Biochemist: The target is a DUF7793 domain-containing protein from a Flavobacteriales bacterium.

Target sequence: MIDVLDSLKYLEKIELKTAVVLLRSDGIICIRVRDDAEVELEDSLETFEAVKKLGKGVKMPVLVLTGEGGTVSEESKRFSASKQAGEPTLAEAIVVRNFAHKLLVNFLIKFYRPGRPMRMFTSKGEAVEWLKSYQDKYGDISILV

Starting minibinder: MEEFKKEAKKLYKKFKKEYKKAKGDEKKEVIIDFGGDFLKLIIAYWSMGSNKEVDEFLEEFFAEA

Predicted structure:
Amino acid sequence: MIDVLDSLKYLEKIELKTAVVLLRSDGIICIRVRDDAEVELEDSLETFEAVKKLGKGVKMPVLVLTGEGGTVSEESKRFSASKQAGEPTLAEAIVVRNFAHKLLVNFLIKFYRPGRPMRMFTSKGEAVEWLKSYQDKYGDISILV
Amino acid sequence: MEEFKKEAKKLYKKFKKEYKKAKGDEKKEVIIDFGGDFLKLIIAYWSMGSNKEVDEFLEEFFAEA
């Protein structure tokens, strides 16, 4: 309820086993990971295909809202950090609950260099603002809003 | 909290050694392995009442590292 009311209307939704993928009216693709999801490589590939489908050939800003609990396999982490997974993504913001987790991953991104702008946040509002700065920088995302 | 700091420094020293030694795509594996190990350490010590101390230490730790 709150996410729908606070996140603007969505234009399209794809429901998957471990996540719901939404094309928001402001042009951001939102991946809402389900609570207690046990994410395996297959699940990450389904989410990747959903993002490509909603983006229709345009690199899109992606917002990931994590759930409580759950697991992510090492293979899923490798795929999600890969250049291939970033192909449909203009920039990726990931909202997590744990501030220390945010600090760790944002530090490691400097070494990993995932081939796209990627950053973790503990605030959805800050994540959205960061993503919108990339929409402004590249200009073309406005076609979808 | 002293135990957390000791373990964090130990994991980071291991990471630096392995990262320097690794080549090409092996560096990415080293990063993922370290991230997993360090996150487990964070979760183990990020409990009610001590999460602020962990956050403050890590803020300085990663700024210096």

All the structures and outcomes we discuss are computed predictions, not measurements.

The binder's Tyr19 rests against target Phe111, and its Phe38 against target Leu104. Suppose Y19Q+F38Y were present. Would this become a poorer binder?

Structural biologist: Yes, it is predicted to be poorer. The mutant has no reliable placement on the target, so I cannot describe new contacts. Added polarity at hydrophobic contacts may be responsible. The starting design remains our template.

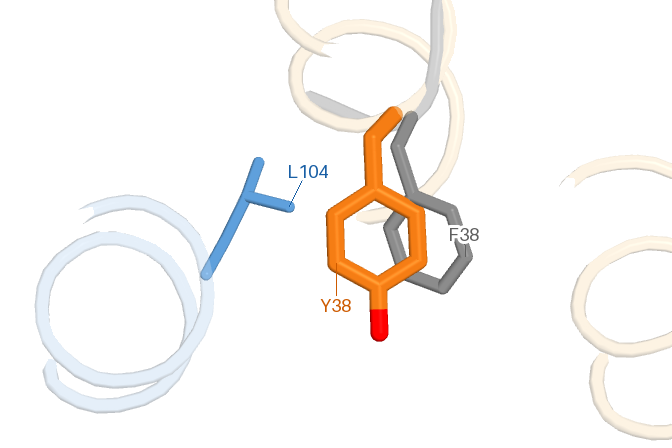
F38Y near target Leu104, with the mutant laid onto the earlier pose, the old side chain gray, the new one orange and the target blue. Dashes in these pictures mark polar contacts in a single prediction; the text follows the consensus of the predictions, so the two can differ.

Biochemist: Binder Ile32 touches target Tyr112, and binder Leu39 touches target His101. Is binding preserved, improved, or reduced following I32F+L39E?

Structural biologist: Improved, in the prediction. Phe32 keeps the Tyr112 contact and reaches target Lys77 and Arg78, while Glu39 forms a salt bridge with Lys77. Long basic side chains offer both a surface for a ring and a charge for an acid, so either substitution could help. This becomes the template.

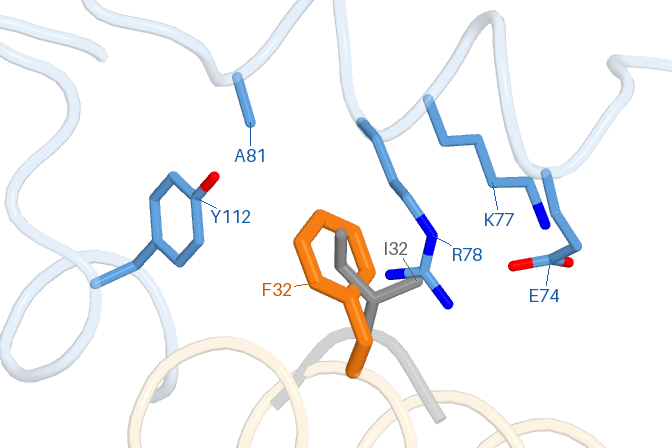
I32F with target Glu74, Lys77, Arg78, Ala81 and Tyr112.

Biochemist: Binder Lys28 lies against target Tyr112, while binder Glu64 has no consistent partner on the target. Should I expect K28R+E64Q to leave binding intact, or change it?

Structural biologist: Expect a change for the better. Arg28 still lies against Tyr112 and adds a hydrogen bond to it, whereas Gln64 makes no lasting contact. The new bond is a plausible reason, though the substitutions are not tested separately. Both carry forward.

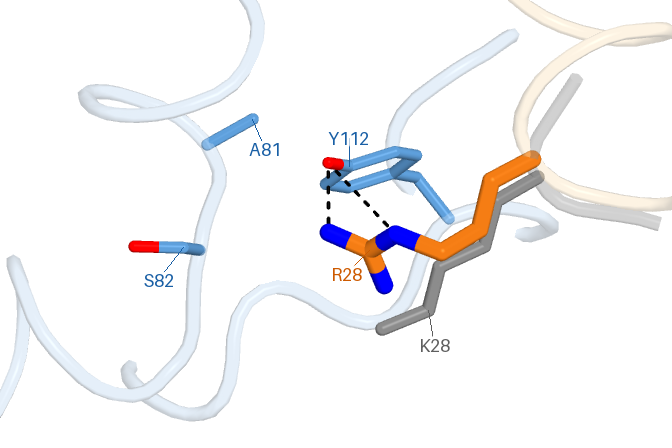
K28R with target Ala81, Ser82 and Tyr112.

Biochemist: Binder Trp46 leans on Asn98 in a target loop. Suppose W46Q were present. Would the binder be poorer?

Structural biologist: No, it is predicted to be better. Gln46 hydrogen-bonds to Asn98, suggesting that this polar spot suits an amide more than a bulky ring. The template takes on W46Q.

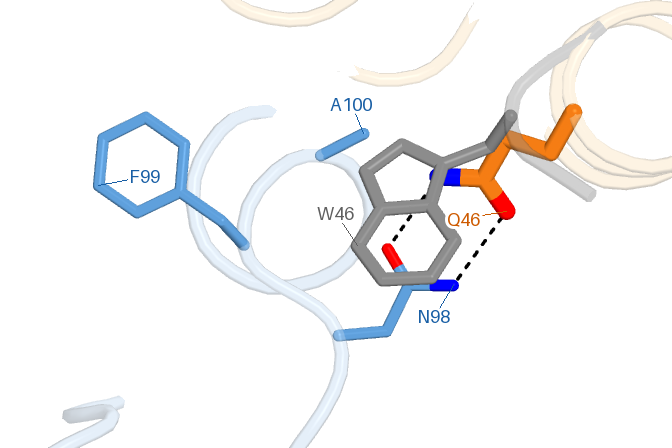
W46Q with target Asn98, Phe99 and Ala100.

Biochemist: In this template, binder Glu39 only grazes target Lys77, His101 and Leu104, and binder Leu58 sits against target Ala100. Is binding preserved, improved, or reduced following E39Q+L58I?

Structural biologist: Predicted binding is reduced. Gln39 touches and hydrogen-bonds to His101, and Ile58 meets target Ala100 and Leu103. However, binder Glu59 loses target Phe99, and binder Phe62 loses Leu103. Removing the charge near Lys77 or rearranging the packing may outweigh the gains. The template stands.

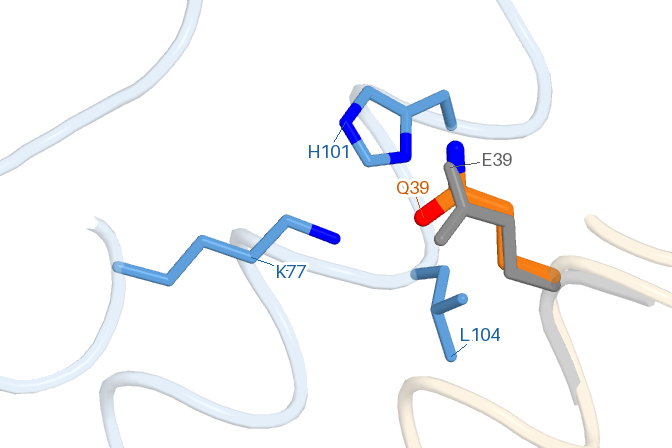
E39Q with target Lys77, His101 and Leu104.

Biochemist: Binder Tyr19 meets target Phe111, and Phe62, on the binder's third helix, covers target Leu103, Leu104 and Phe107. Should I expect Y19V+F62M to leave binding intact, or change it?

Structural biologist: Expect a large change for the worse. Val19 still reaches Phe111, and Met62 keeps Leu104 and Phe107 but loses Leu103. Aromatic rings probably cover this hydrophobic surface more fully. Neither substitution is kept.

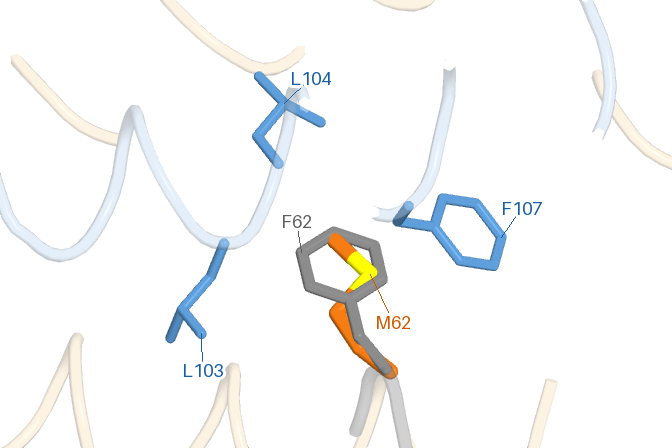
F62M with target Leu103, Leu104 and Phe107.

Biochemist: Binder Glu29 forms a salt bridge with target Arg78. Suppose E29F were present. Would that make a poorer binder?

Structural biologist: Yes, a poorer one, as modelled. Phe29 only brushes Arg78, so the mutant appears to surrender a charge pair for very little packing. Glu29 stays.

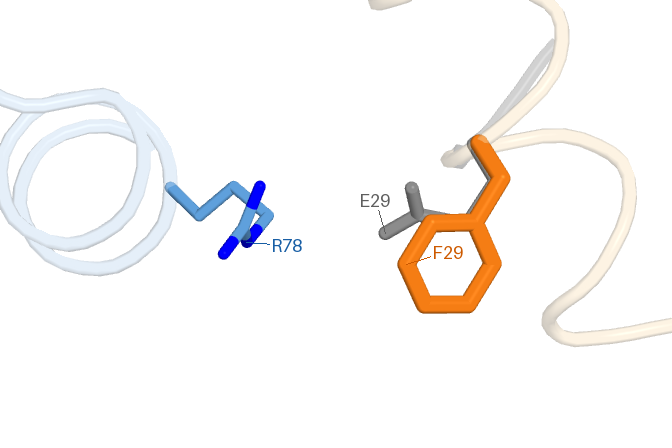
E29F with target Arg78.

Biochemist: Binder Tyr19 contacts target Phe111, and binder Gln46 hydrogen-bonds to target Asn98. Is binding preserved, improved, or reduced following Y19A+Q46K?

Structural biologist: Greatly reduced, by prediction. Ala19 has no stable target contact, Lys46 merely skims target Asn98 and Ala100, and binder Ile42 loses target Leu104. Lost packing and the missing hydrogen bond could both contribute. The template is unchanged.

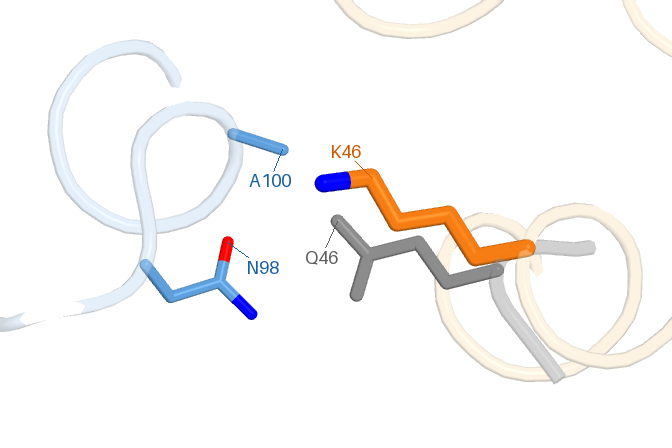
Q46K with target Asn98 and Ala100.

Biochemist: Phe15, on the binder's first helix, also touches target Phe111, while binder Glu29 pairs with target Arg78. Suppose F15M+E29W were present. Would the binder be poorer?

Structural biologist: Yes, much poorer in the prediction. Met15 does not hold the Phe111 contact, and Trp29 lies against Arg78 without pairing with its charge. Binder Glu39 gains packing against target His101, apparently too little to compensate. We keep neither substitution.

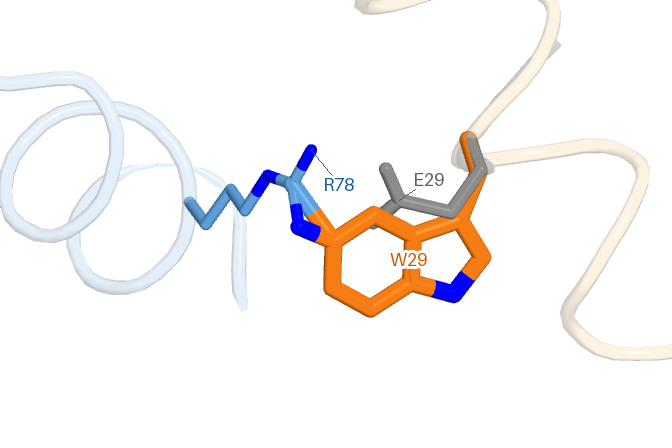
E29W with target Arg78.

Biochemist: Binder Phe62 spans target Leu103, Leu104 and Phe107. Is binding preserved, improved, or reduced following F62L alone?

Structural biologist: Modelled binding is reduced. Leu62 retains Leu103 and Phe107 but misses Leu104. Being hydrophobic seems insufficient here, and the breadth of the ring probably matters. Phe62 stays.

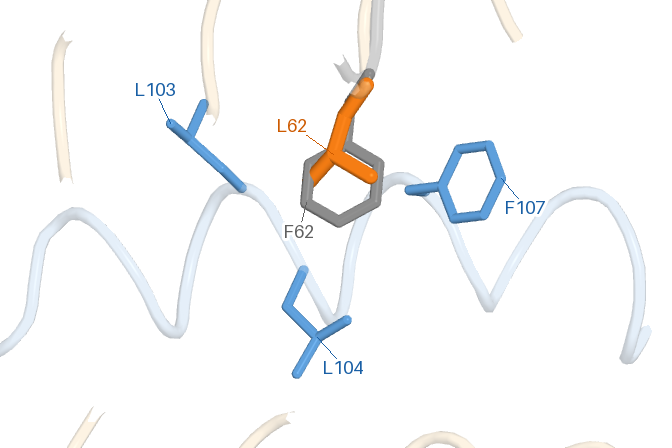
F62L with target Leu103, Leu104 and Phe107.

Biochemist: Ile31, on the binder's second helix, nestles against target Leu108, Phe111 and Tyr112. Should I expect I31Y to leave binding intact, or change it?

Structural biologist: Expect it to become far worse. Tyr31 touches Leu108 and Tyr112 but loses Phe111. I infer that the long ring fits badly where a compact, branched side chain sits comfortably. The mutant is set aside.

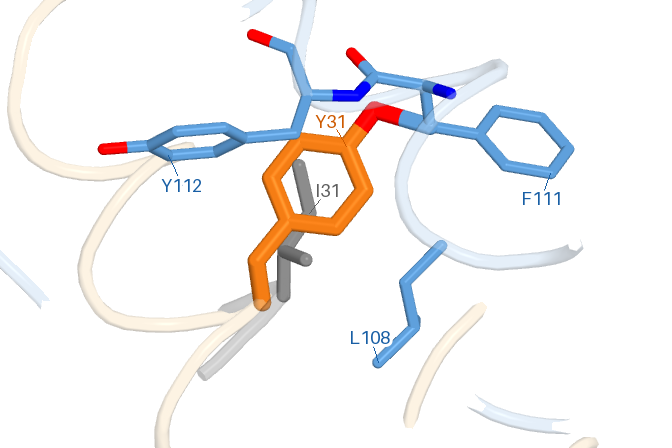
I31Y with target Leu108, Phe111 and Tyr112.

Biochemist: Binder Phe32 currently lies along target Lys77 and Arg78, and binder Phe62 against target Leu103, Leu104 and Phe107. Suppose F32L+F62T were present. Would this be a poorer binder?

Structural biologist: Yes, it is computed to be poorer. Leu32 touches target Arg78 and Tyr112 but not Lys77, and Thr62 loses Leu104. Contacts appear elsewhere, including binder Leu58 with Leu103, but they seem not to make up for the rings. The template holds.

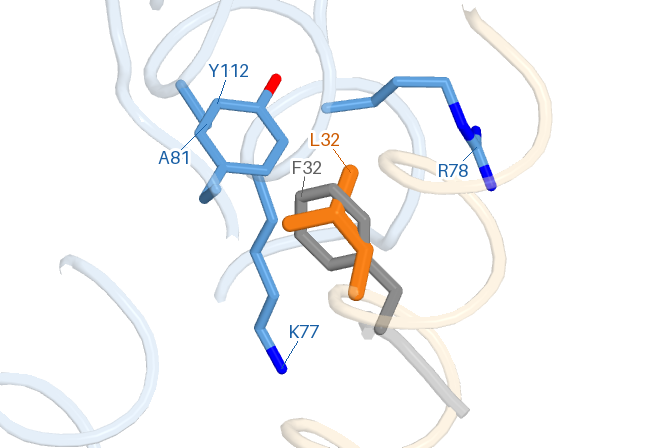
F32L with target Lys77, Arg78, Ala81 and Tyr112.

Biochemist: Binder Leu58 sits against target Ala100. Is binding preserved, improved, or reduced following L58Q?

Structural biologist: Predicted binding is sharply reduced. No dependable arrangement of the complex emerges, so contacts cannot explain the result. A polar amide may be costly to bury, either against the target or between the binder's own helices. Leu58 stays.

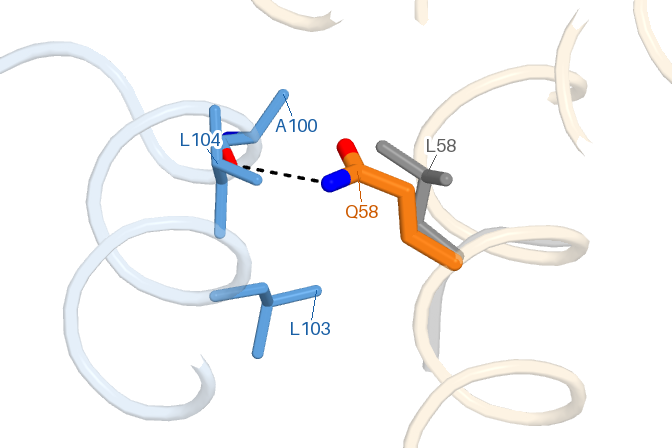
L58Q with target Ala100, Leu103 and Leu104.

Biochemist: Binder Tyr19 touches target Phe111, and binder Ile42 bridges target Ala100 and Leu104. Should I expect Y19H+I42T to leave binding intact, or change it?

Structural biologist: Expect a change for the worse. His19 keeps the Phe111 contact, but Thr42 loses Leu104 and scarcely reaches Ala100. Both replacements are smaller and more polar, which probably weakens the hydrophobic packing. Neither carries forward.

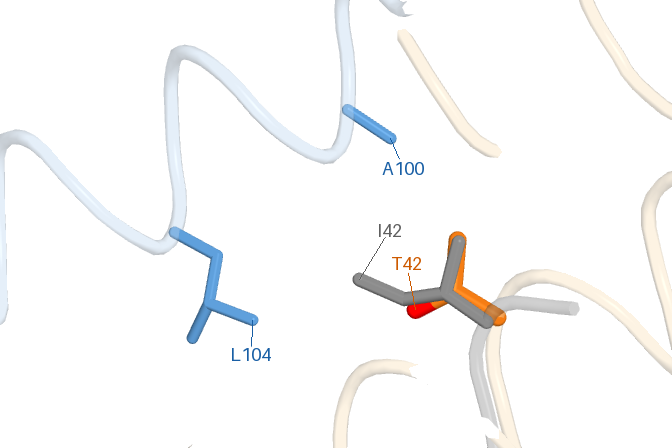
I42T with target Ala100 and Leu104.

Biochemist: Binder Ile31 contacts target Leu108, Phe111 and Tyr112, while binder Ser50 has no regular target contact. Suppose I31T+S50F were present. Would the binder be poorer?

Structural biologist: No, it is predicted to be better. Thr31, branched like isoleucine, keeps the same partners, and Phe50 makes no persistent target contact. Binder Arg28 gains a hydrogen bond to the backbone of target Arg78 and no longer sits near the like charge of target Lys83. That shift may help, but neither substitution can take sole credit. This becomes the template.

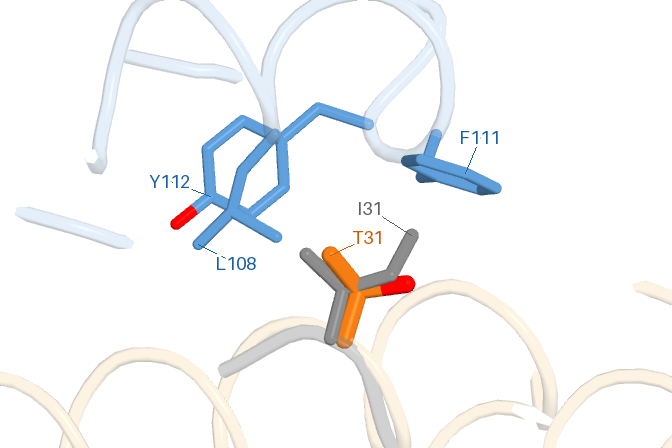
I31T with target Leu108, Phe111 and Tyr112.

Biochemist: Binder Ile42 meets target Ala100 and Leu104, and binder Gln46 hydrogen-bonds to target Asn98. Is binding preserved, improved, or reduced following I42Q+Q46K?

Structural biologist: Greatly reduced, as modelled. Lys46 also hydrogen-bonds to Asn98, but Gln42 keeps only Ala100, while binder Glu39 picks up Leu104. Polarity at position 42, positive charge at 46, or both may be to blame. The template stays as it is.

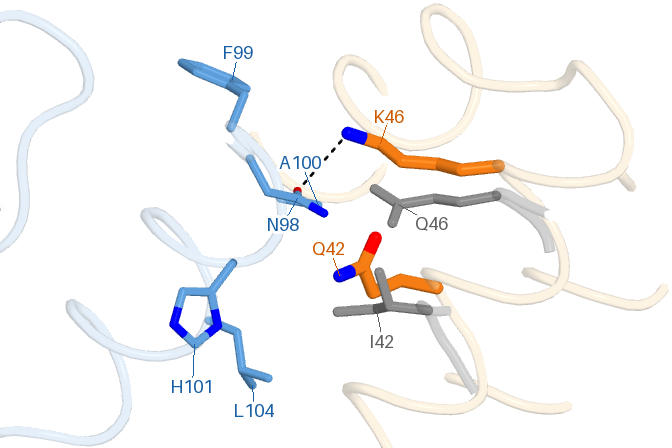
I42Q+Q46K with target Asn98, Phe99, Ala100, His101 and Leu104.

Biochemist: Binder Phe15 rests on target Phe111, and binder Phe62 on target Leu103, Leu104 and Phe107. Should I expect F15L+F62M to leave binding intact, or change it?

Structural biologist: Expect it to become much worse. Leu15 still touches Phe111, and Met62 loses Leu103, which binder Leu58 now contacts. Such modest shifts hardly explain so large a drop, though the rings may give a closer fit. Neither substitution is kept.

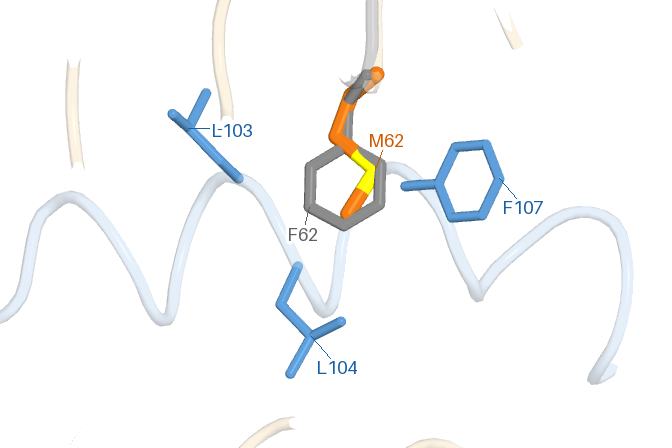
F62M with target Leu103, Leu104 and Phe107.

Biochemist: Which design is best overall?

Structural biologist: The one carrying K28R+I31T+I32F+L39E+W46Q+S50F+E64Q. It is predicted to be a far better binder than the starting design, with a confidently modelled interface.

Its sequence: MEEFKKEAKKLYKKFKKEYKKAKGDEKREVTFDFGGDFEKLIIAYQSMGFNKEVDEFLEEFFAQA

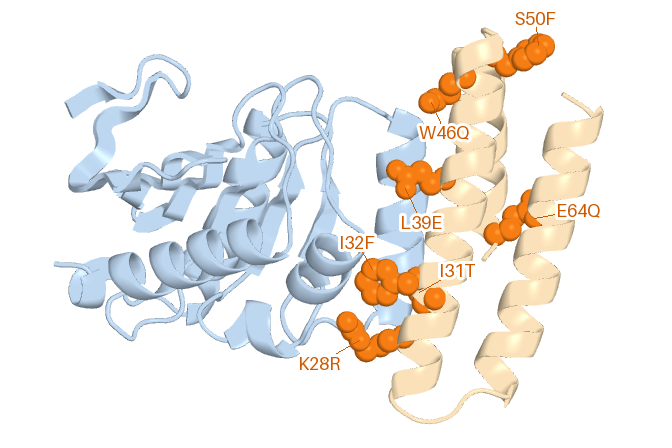
The whole final complex, with the target pale blue, the binder pale orange and the side chains that differ from the start as orange spheres.

Biochemist: What does this target want from a binder?

Structural biologist: The predictions favor hydrophobic coverage of the target's helical stretch from Phe99 to Tyr112. On the binder, that means aromatic rings at 15 and 19 against target Phe111, and phenylalanine at 62 across target Leu103, Leu104 and Phe107. Binder Phe38, Ile42 and Leu58 supply nonpolar packing around target Ala100 and Leu104, and binder position 31 appears to suit a compact, branched residue.

Around that core, they favor matched partners: binder Arg28 for the backbone of target Arg78 and Tyr112, binder Glu29 and Glu39 for the charges of target Arg78 and Lys77, binder Phe32 along those same basic side chains, and binder Gln46 for target Asn98.

Many of these preferences rest on paired substitutions. The clearest things to avoid in the binder come from predictions for single ones: tyrosine at 31, glutamine at 58, leucine in place of the ring at 62, and phenylalanine in place of the acid at 29.